An antibody Fv against hemolysin from Granulibacter bethesdensis

The starting design is an antibody Fv that meets a hemolysin from Granulibacter bethesdensis through loops of both its heavy chain (HC) and light chain (LC). All structures and binding effects described here are predicted by computation, and none is measured.

The target, possibly one domain of the protein: MKKRNFEEAKTRAELMLRDRVKFIEIPDDINILDDQFIQGDGFWIFFMNKNITLHPEDWFLKQFSAYIVGETGGGGYMRDLRKNPIELQKALDGLAIAYRSNTDK

The starting Fv: VH: QVQLLQGGAGLLKPSETLSLTCAVYGGSLSDYLWSWIRQPPGKGLEWIGEIAYRGRTNYNPSLESRISISVDTSKNQVFLRVRFVTAADTAVYFCSGRKLDLDTDGNPFIWGQGTMVTVSS VL: DIVMTQSPLSLPVTPGEPASISCRSSQSFLAFPASDFIVWYLQKPGQAPHLLIYLGSKLASGVPGRFSGSGSGTDFTLKISRVEVEDVGVYYCMQIYEKPLTFGQGTKLEIK

Structure prediction before any mutation:
């Protein structure tokens, strides 16, 4: 599998987020990802832009607002753990095992 | 503590409209996503649909053509209507609330006591 | 629709012994951990369901510590480390990953 570079990973995360929020009124020209991201071993994590206004009934989208993109494929959602450093590190360690790169040739 | 009290008619004839109410005490409609769930006698649970405080609904596609869920904010009540009932609609009907912010301690999923609805032949 | 399949459907146990209930989803959740989207309920005879576990492994208020939830991929498990007589009832898993929300068929736990 071809490895994604950062721009490809970011584009993938944007697609994932836009698909999840397509029923919400968000202008197409707004940056939907936060500038902050995390690069892990074999994956990236992107975050929904904090300036996107959600109604209270869309709280579930805010609560699961981190987007995982695998370097060689795969992805998913998770809770935004940036305010929980111990839990974040545990998640990064687990994701590294799950998304380990196909670079062991 | 938020409490849900259910009301409405429990015995219907085929083709009638089922109308149920769920009154919310000790809490605000705006803090929860409100659902209706039913359970035919001796069987499992089926999610009927949900409504948010501002009126946005999502319905189970299997029932969508016959149901409506609504809120009355002045009475702090949630309603279910099921049109053109048949014997297959015989069930206990529950209202339920899911707290919008699940990252809370306690009990973020609350249930009413249920209303038995029987559709005669 | 996501189909949730529970096993066993009937679970006779002797008080004091452990019990384990499986719940399997028909498709993967694109989520880490997937168990954040599984909710467990107990419905005691004649009552509405009441919450046991949510957000992976969080116990609802008043739920004894002998209950635990876990899972990954498509396989999720509720465990009772030591069954007590008051645990009798029907256990349901529910997925909240996508709509329509769906329940497993239920597992009836009863005393031998």
């Amino acid at each position: 599998m071809k490895k994604r570079n950062f721009e490809e990973a970011k584009t993938r995360a944007e697609l994932m987020l836009r698909d999840r929020v397509k029923f919400i009124e968000i202008p197409d020209d707004i940056n939907i990802l936060d500038d902050q991201f995390i690069q892990g071993d074999g994956f990236w994590i992107f975050f929904m832009n904090k300036n996107i206004t959600l109604h209270p009934e869309d709280w579930f989208l805010k609560q699961f607002s981190a987007y995982i993109v695998g370097e060689t494929g795969g992805g998913g959602y998770m809770r935004d753990l940036r305010k929980n450093p111990i839990e974040l590190q545990k998640a990064l360690d687990g994701l590294a095992i799950a998304y380990r790169s196909n670079t062991d040739k | 503590q938020v409490q849900l009290l259910q009301g409405g008619a429990g015995l219907l004839k085929p083709s009638e409209t089922l109308s149920l109410t769920c009154a919310v005490y000790g809490g605000s409609l705006s803090d929860y996503l409100w659902s209706w769930i039913r359970q035919p006698p001796g069987k499992g649970l089926e999610w009927i649909g949900e409504i948010a405080y501002r009126g946005r609904t999502n319905y189970n596609p299997s029932l969508e053509s016959r149901i409506s869920i609504s809120v009355d904010t002045s009475k702090n009540q949630v309603f279910l209507r099921v049109r053109f009932v048949t014997a297959a609609d015989t069930a206990v009907y529950f209202c339920s609330g899911r707290k919008l912010d699940l990252d809370t301690d306690g009990n973020p999923f609350i249930w009413g006591q249920g209303t038995m609805v029987t559709v005669s032949s | 629709d996501i189909v949730m399949t529970q096993s066993p459907l009937s679970l006779p146990v002797t008080p004091g012994e452990p019990a384990s209930i499986s719940c399997r989803s028909s498709q993967s959740f694109l989520a880490f951990p997937a168990s954040d989207f599984i909710v467990w309920y107990l419905q005691k005879p004649g009552q509405a369901p009441h919450l046991l576990i949510y957000l992976g492994s969080k116990l609802a208020s008043g739920v004894p510590g002998r209950f635990s939830g876990s899972g990954s991929g498509t396989d999720f498990t509720l465990k009772i480390s030591r069954v007590e007589v008051e645990d009798v009832g029907v256990y349901y898993c529910m997925q909240i990953y996508e709509k329509p929300l769906t329940f497993g068929q239920g597992t009836k736990l009863e005393i031998k």

Numbering is sequential along each chain. Binder residues carry HC or LC, and unlabelled residues are the target's.

HC Ala52, HC Arg54 and HC Leu100 gather around Glu57 in a target loop, HC Arg56 forms a salt bridge with Asp58, and HC Asp101 rests on Trp59. LC Phe37 and LC Ile96 cover Phe60, while LC Asp36 pairs with Arg79. LC Leu30 and LC Phe32 make backbone hydrogen bonds to a strand at Tyr77. Each round mutates the best design so far, called the reference.

Round 1 combines LC p.Phe37Tyr and LC p.Ile96Leu. Both original residues touch Phe60, and the phenylalanine also meets Phe64. Predicted binding is reduced, and the reference stands. No reliable pose emerges, so a poor fit of the added hydroxyl or the reshaped aliphatic side chain is only a guess.

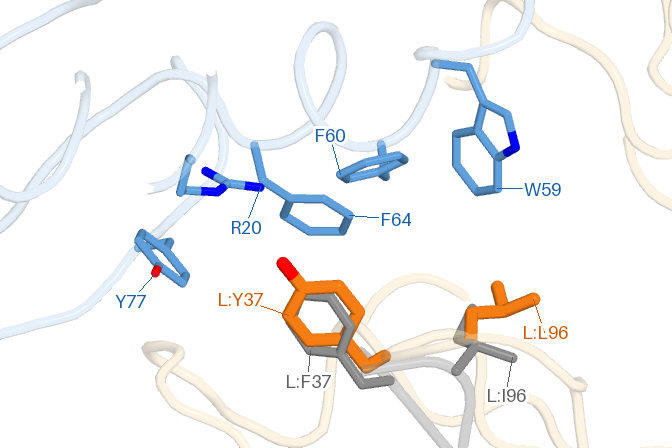
LC p.Phe37Tyr and LC p.Ile96Leu near Phe60 and Phe64, with old side chains gray, new ones orange and target residues blue. These views use one predicted model apiece and draw its polar contacts as dashes; some don't hold up in repeat predictions, and the text doesn't count them.

Round 2 makes HC p.Leu102Pro, where leucine grazes Trp59 and Gln63, and LC p.Phe29Tyr, at a position with no lasting contact. The modelled interaction gets weaker. Proline settles on Trp59 and tyrosine brushes Gly75 and Gly76, but both backbone hydrogen bonds to Tyr77 disappear, which probably outweighs those gains.

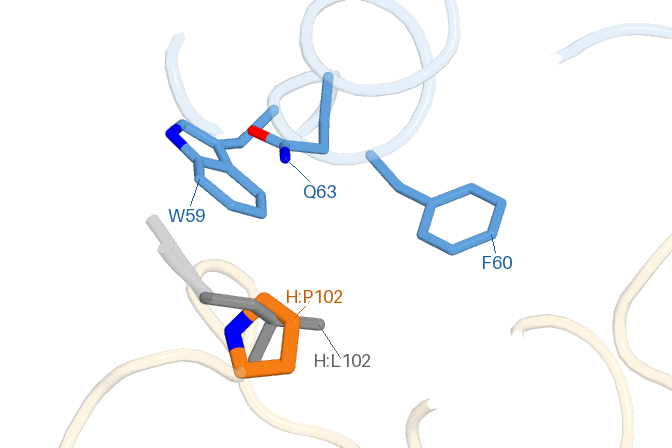
HC p.Leu102Pro beside Trp59, Phe60 and Gln63.

Round 3 pairs HC p.Asp103Tyr with LC p.Phe32Tyr. The aspartate scarcely reaches Gln63 and Arg79, while the phenylalanine lies against helix residues Ala91, Gly94 and Leu95. Predicted binding is improved, and both mutations enter the reference. HC Tyr103 rests on Gln63 and Arg79, although LC Asp36 loses its salt bridge. LC Tyr32 keeps Ala91, Leu95 and the Tyr77 bond. A polar aromatic ring plausibly suits the flat amide and guanidinium groups of Gln63 and Arg79, but neither mutation can be credited alone.

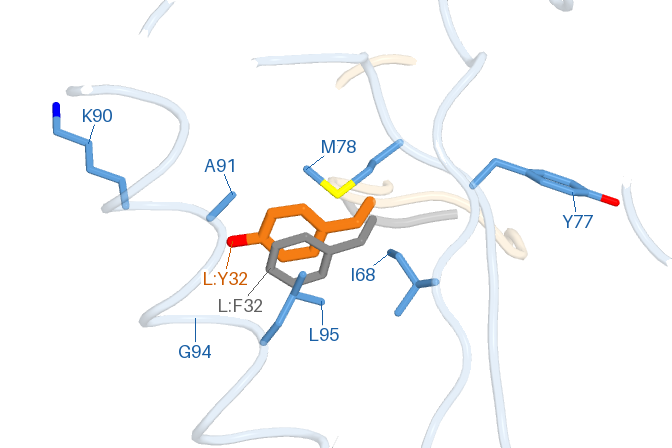
LC p.Phe32Tyr among Tyr77, Ala91, Gly94 and Leu95.

Round 4 tries HC p.Leu102Lys and LC p.Tyr32Gln, replacing a leucine now resting on Trp59 and the ring against Ala91 and Leu95. Predicted binding is greatly reduced. The pose is too uncertain to read, though flexible polar side chains may suit these nonpolar surfaces poorly.

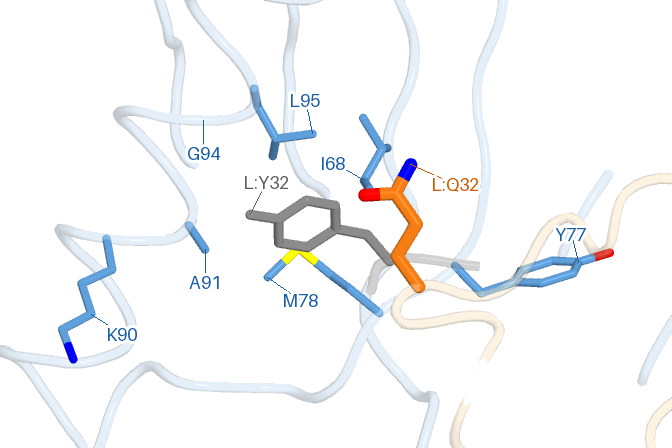
LC p.Tyr32Gln with Tyr77, Ala91 and Leu95.

Round 5 introduces HC p.Ala52Tyr, where alanine touches Glu57, and HC p.Asn107Glu, where asparagine makes no stable contact. The modelled interaction gets stronger, and both are carried forward. HC Tyr52 spans Pro56 and Glu57, and HC Arg54 gains Pro56, while HC Leu100 leaves Pro56 and HC Leu102 leaves Trp59. Aromatic rings stack well on proline, which may explain the gain. HC Glu107 stays off the target, but an indirect contribution is possible.

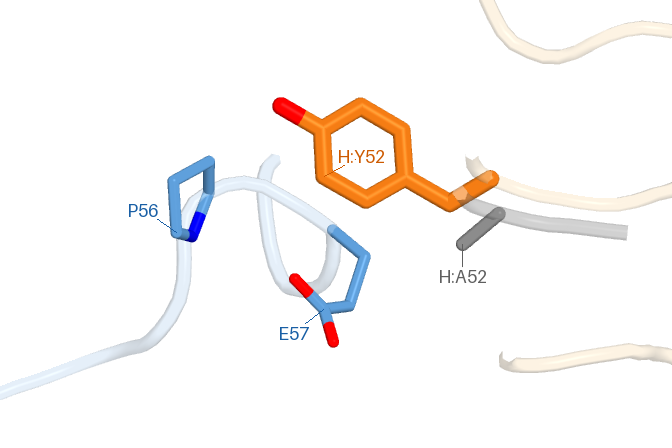
HC p.Ala52Tyr beside Pro56 and Glu57.

Round 6 brings LC p.Ala31Gly and LC p.Phe37Ser. The alanine contacts Phe64 and Tyr77, and the phenylalanine contacts Phe60 and Phe64. The modelled interaction gets much weaker. Glycine only skims its neighbours, serine makes no lasting contact, and HC Tyr103 parts from Phe64. Uncovering the target's two phenylalanines is the likely main cost.

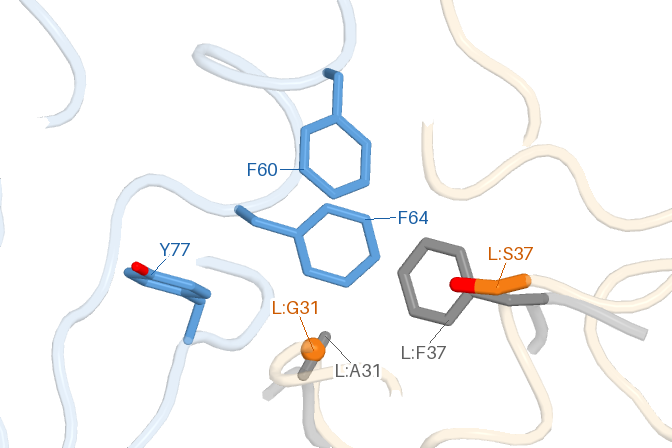
LC p.Ala31Gly and LC p.Phe37Ser with Phe60, Phe64 and Tyr77.

Round 7 tests HC p.Arg54Leu and HC p.Tyr103Phe. In the reference, the arginine lies on Pro56 and the tyrosine on Phe64 and Arg79. Predicted binding is reduced. Leucine merely grazes Glu57, and phenylalanine retains only Arg79. The lost packing may matter, as may the removal of a positive charge beside an acidic loop.

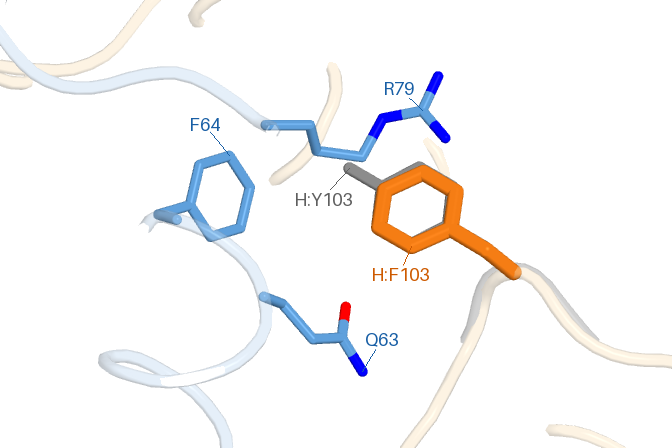
HC p.Tyr103Phe near Gln63, Phe64 and Arg79.

Round 8 applies LC p.Leu30Met and LC p.Tyr32Trp to the two residues whose backbones bond to Tyr77; the tyrosine also touches Ala91 and Leu95. Predicted binding is essentially unchanged, so the reference stays. Both bonds survive, methionine adds contact with Tyr77, and tryptophan keeps Leu95 but not Ala91. The small gain and loss may cancel.

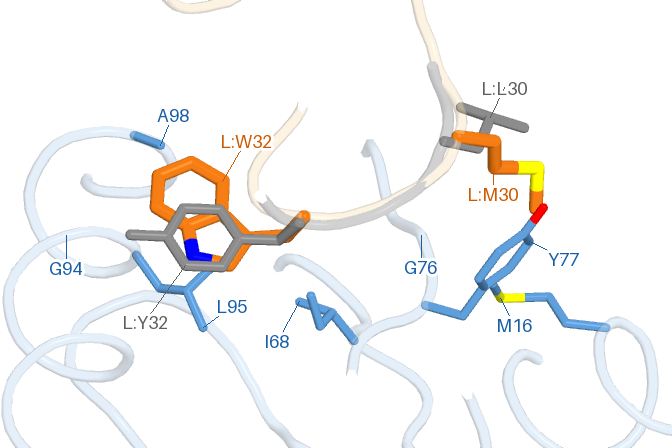
LC p.Leu30Met and LC p.Tyr32Trp with Ile68, Tyr77 and Leu95.

In round 9, HC p.Arg56Phe replaces the arginine that touches Glu57 and pairs with Asp58, and LC p.Leu30Thr alters a backbone partner of Tyr77. Predicted binding is sharply reduced. Phenylalanine lies along His55, Pro56 and Glu57, and threonine keeps the backbone bond. Extra packing apparently cannot replace the salt bridge, though threonine may share the blame.

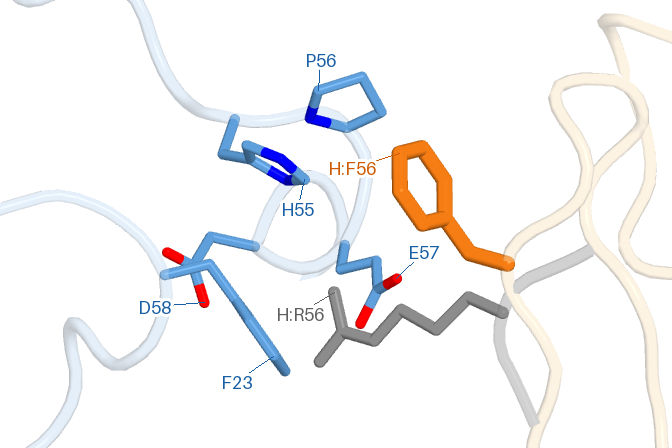
HC p.Arg56Phe beside His55, Pro56, Glu57 and Asp58.

Round 10 joins HC p.Leu100Tyr, at a contact with Trp59, to LC p.Phe37Asn, at the contact with Phe60 and Phe64. The result is a far weaker modelled interaction. Tyrosine reaches Glu57 as well as Trp59, but HC Tyr52 and HC Arg54 slip off Pro56, and asparagine finds no steady partner. Both the disturbed loop contacts and the bared aromatic patch probably count.

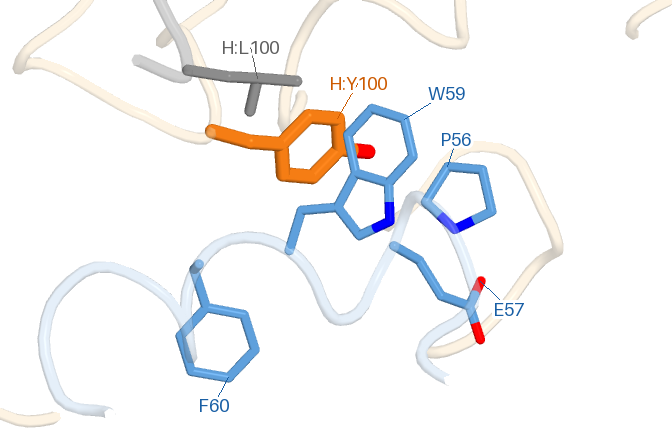
HC p.Leu100Tyr among Pro56, Glu57, Trp59 and Phe60.

Round 11 combines LC p.Ala31Gly with LC p.Tyr97His. The alanine sits against Phe64 and Tyr77, while the tyrosine lightly touches Phe60 and Tyr77. Predicted binding is improved, and this design becomes the reference. LC His97 hydrogen-bonds to Tyr77, LC Gly31 just brushes that residue, and LC Tyr32 gains Ile68. The new bond is a plausible source of the gain, though glycine may help the loop settle. Its acceptance here also points to the serine as the trouble in round 6.

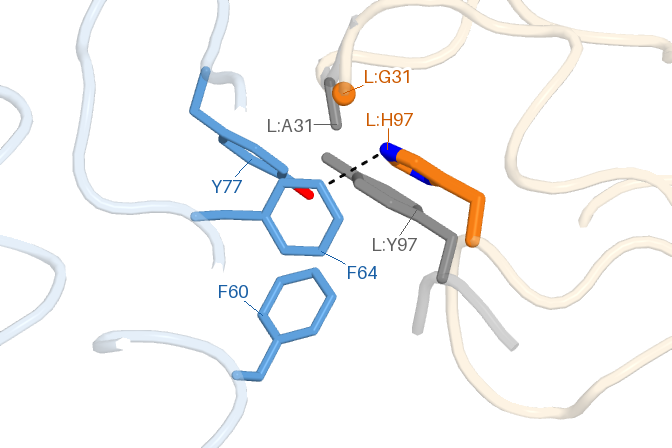
LC p.Tyr97His and LC p.Ala31Gly with Phe60, Phe64 and Tyr77.

Round 12 makes HC p.Tyr103Leu and LC p.Tyr32Lys. The first tyrosine lies on Gln63 and Arg79, the second on Ile68, Ala91 and Leu95. The modelled interaction gets much weaker. Leucine hardly reaches its partners, and lysine keeps Ile68 and the backbone bond but loses the helix. LC Asp36 regains its salt bridge, apparently too little to offset two missing rings.

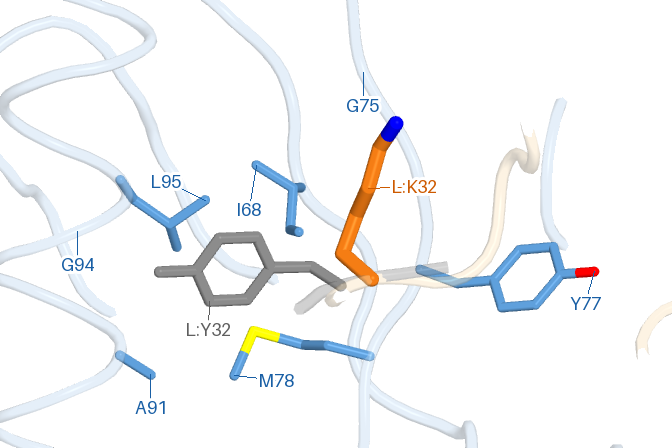
LC p.Tyr32Lys near Ile68, Tyr77, Ala91 and Leu95.

Round 13 tries HC p.Tyr103Glu, at the contact with Gln63 and Arg79, and LC p.His97Ile, at the hydrogen bond to Tyr77. Predicted binding is greatly reduced. Glutamate and LC Asp36 both form salt bridges with Arg79, and isoleucine touches Phe60. The histidine's bond is gone, however, along with several HC contacts on Pro56 and Glu57. Charge pairing at Arg79 seems a poor exchange for these.

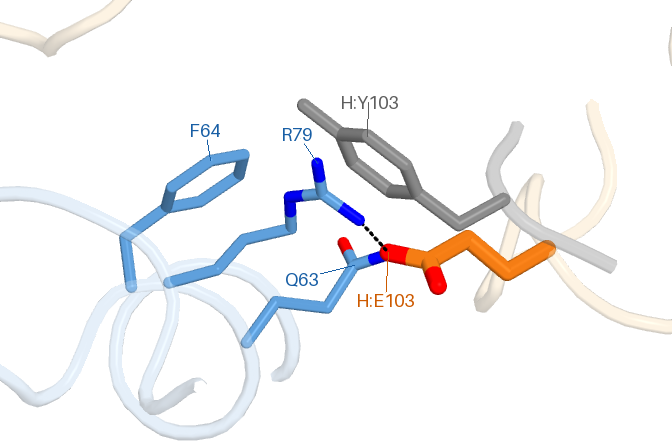
HC p.Tyr103Glu with Gln63, Phe64 and Arg79.

Round 14 pairs HC p.Arg54Trp, where arginine covers Pro56 and Glu57, with LC p.Tyr32Phe, where tyrosine meets Ile68, Ala91 and Leu95. The modelled interaction becomes far weaker. Tryptophan adds His55 and a hydrogen bond to Glu57, and phenylalanine keeps the same partners. Elsewhere, new polar contacts appear, while HC Tyr52 loses Pro56 and HC Leu33 loses Trp59. These mixed changes do not explain so large a drop.

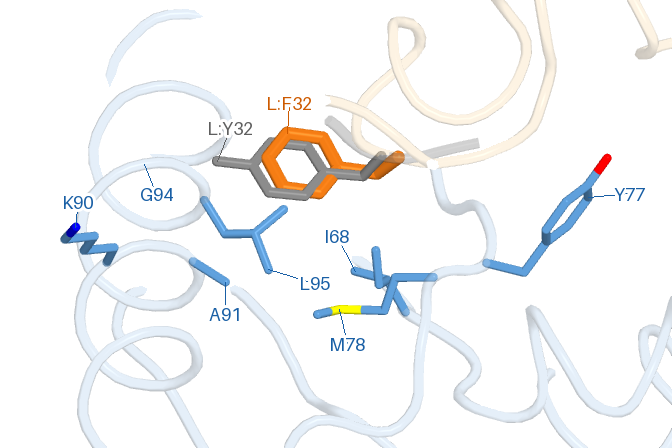
LC p.Tyr32Phe among Ile68, Tyr77, Ala91 and Leu95.

Round 15 introduces HC p.Arg56Asn and LC p.Tyr32Trp. The arginine bonds to the Glu57 backbone and pairs with Asp58, and the tyrosine rests on Ile68, Ala91 and Leu95. Predicted binding is reduced. Asparagine hydrogen-bonds to Glu57 but cannot form the salt bridge, while tryptophan keeps its predecessor's contacts and adds Gly94. Since tryptophan is tolerated in round 8, the lost charge is the likelier cause.

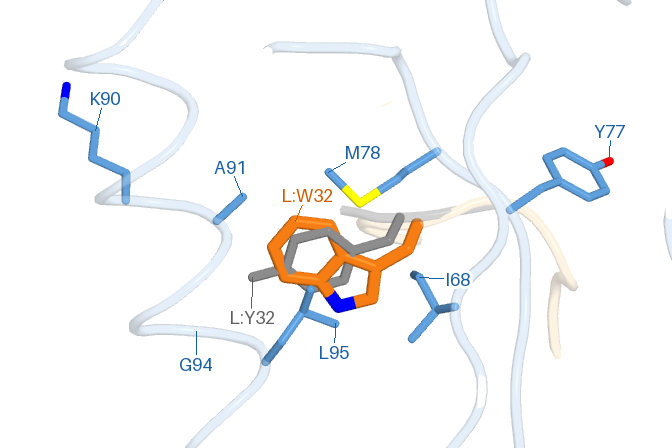
LC p.Tyr32Trp beside Ile68, Ala91, Gly94 and Leu95.

Round 16 tests HC p.Tyr103Lys and LC p.His97Leu, replacing the ring on Gln63 and Arg79 and the histidine bonded to Tyr77. Predicted binding is sharply reduced. Lysine places a positive charge near Arg79, and leucine touches Tyr77 without bonding to it. Repulsion and the missing hydrogen bond probably both contribute.

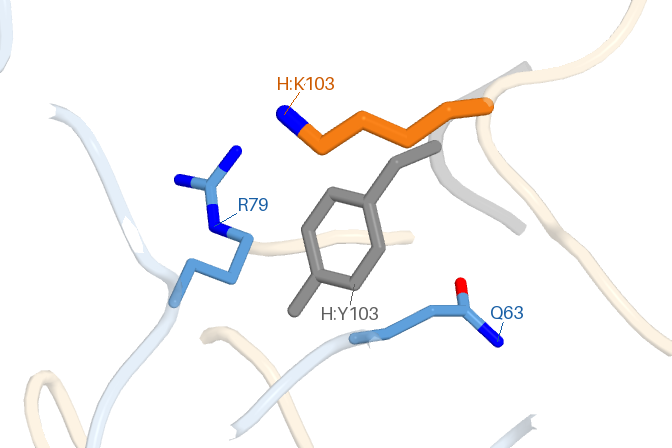
HC p.Tyr103Lys near Gln63 and Arg79, with the old binder overlaid on the new pose.

Round 17 combines HC p.Tyr103Phe, at the contact with Gln63 and Arg79, and LC p.Tyr32Gln, at the contact with Ile68, Ala91 and Leu95. The modelled interaction gets much weaker. Phenylalanine holds only Arg79, and glutamine keeps Ile68 and the backbone bond but leaves the helix. This suggests that the hydroxyl matters at the HC site and the ring at the LC site, though their shares cannot be separated.

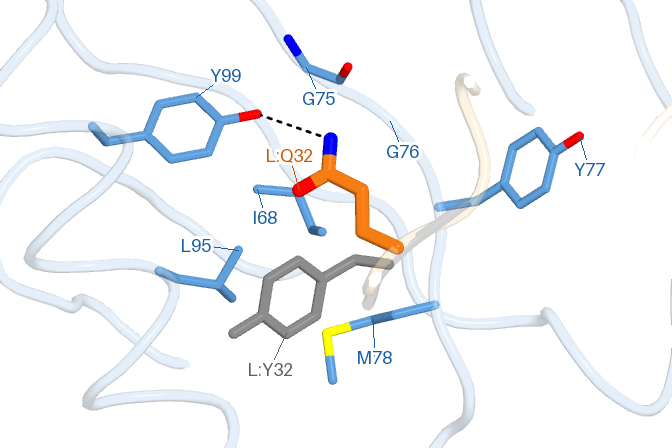
LC p.Tyr32Gln with Ile68, Tyr77 and Leu95.

The best design is the reference from round 11, whose predicted binding is greatly improved over the start and whose interface is modelled with confidence. It carries HC p.Ala52Tyr, HC p.Asp103Tyr, HC p.Asn107Glu, LC p.Ala31Gly, LC p.Phe32Tyr and LC p.Tyr97His.

Its sequence: VH: QVQLLQGGAGLLKPSETLSLTCAVYGGSLSDYLWSWIRQPPGKGLEWIGEIYYRGRTNYNPSLESRISISVDTSKNQVFLRVRFVTAADTAVYFCSGRKLDLYTDGEPFIWGQGTMVTVSS VL: DIVMTQSPLSLPVTPGEPASISCRSSQSFLGYPASDFIVWYLQKPGQAPHLLIYLGSKLASGVPGRFSGSGSGTDFTLKISRVEVEDVGVYYCMQIHEKPLTFGQGTKLEIK

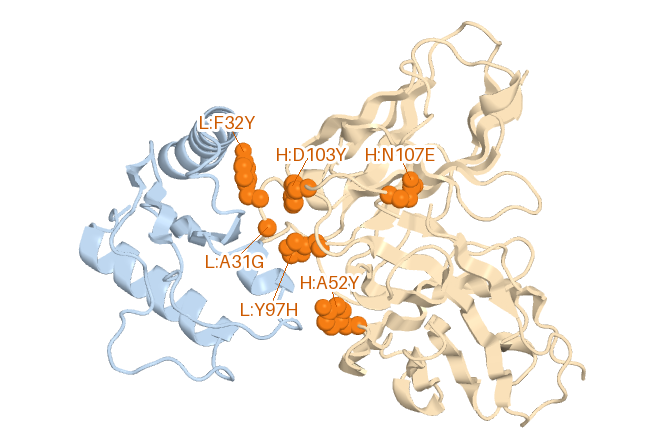
The whole final complex, with the target pale blue, the binder pale orange and side chains that differ from the start as orange spheres.

Because the mutations come in pairs, preferences at single positions remain inferences. On the acidic loop from Pro56 to Asp58, the predictions favor a ring at HC Tyr52 together with positive charge at HC Arg54 and HC Arg56, the latter pairing with Asp58. On the aromatic patch they favor hydrophobic cover, with HC Leu33 and HC Leu100 on Trp59 and LC Phe37 on Phe60 and Phe64. Tyr77 is best held by backbone bonds from LC Leu30 and LC Tyr32 and a hydrogen bond from LC His97. Tyrosine is favored at HC position 103, against Gln63 and Arg79, and at LC position 32, between Ile68 and the helix, where tryptophan also appears tolerable.

The predictions disfavor removing either arginine, putting small polar residues at LC position 37, trading the ring at LC position 32 for glutamine or lysine, replacing LC His97 with an aliphatic residue, and placing either charge at HC position 103. Added contacts seldom appear to compensate for losing the Asp58 salt bridge or the hydrogen bonds to Tyr77.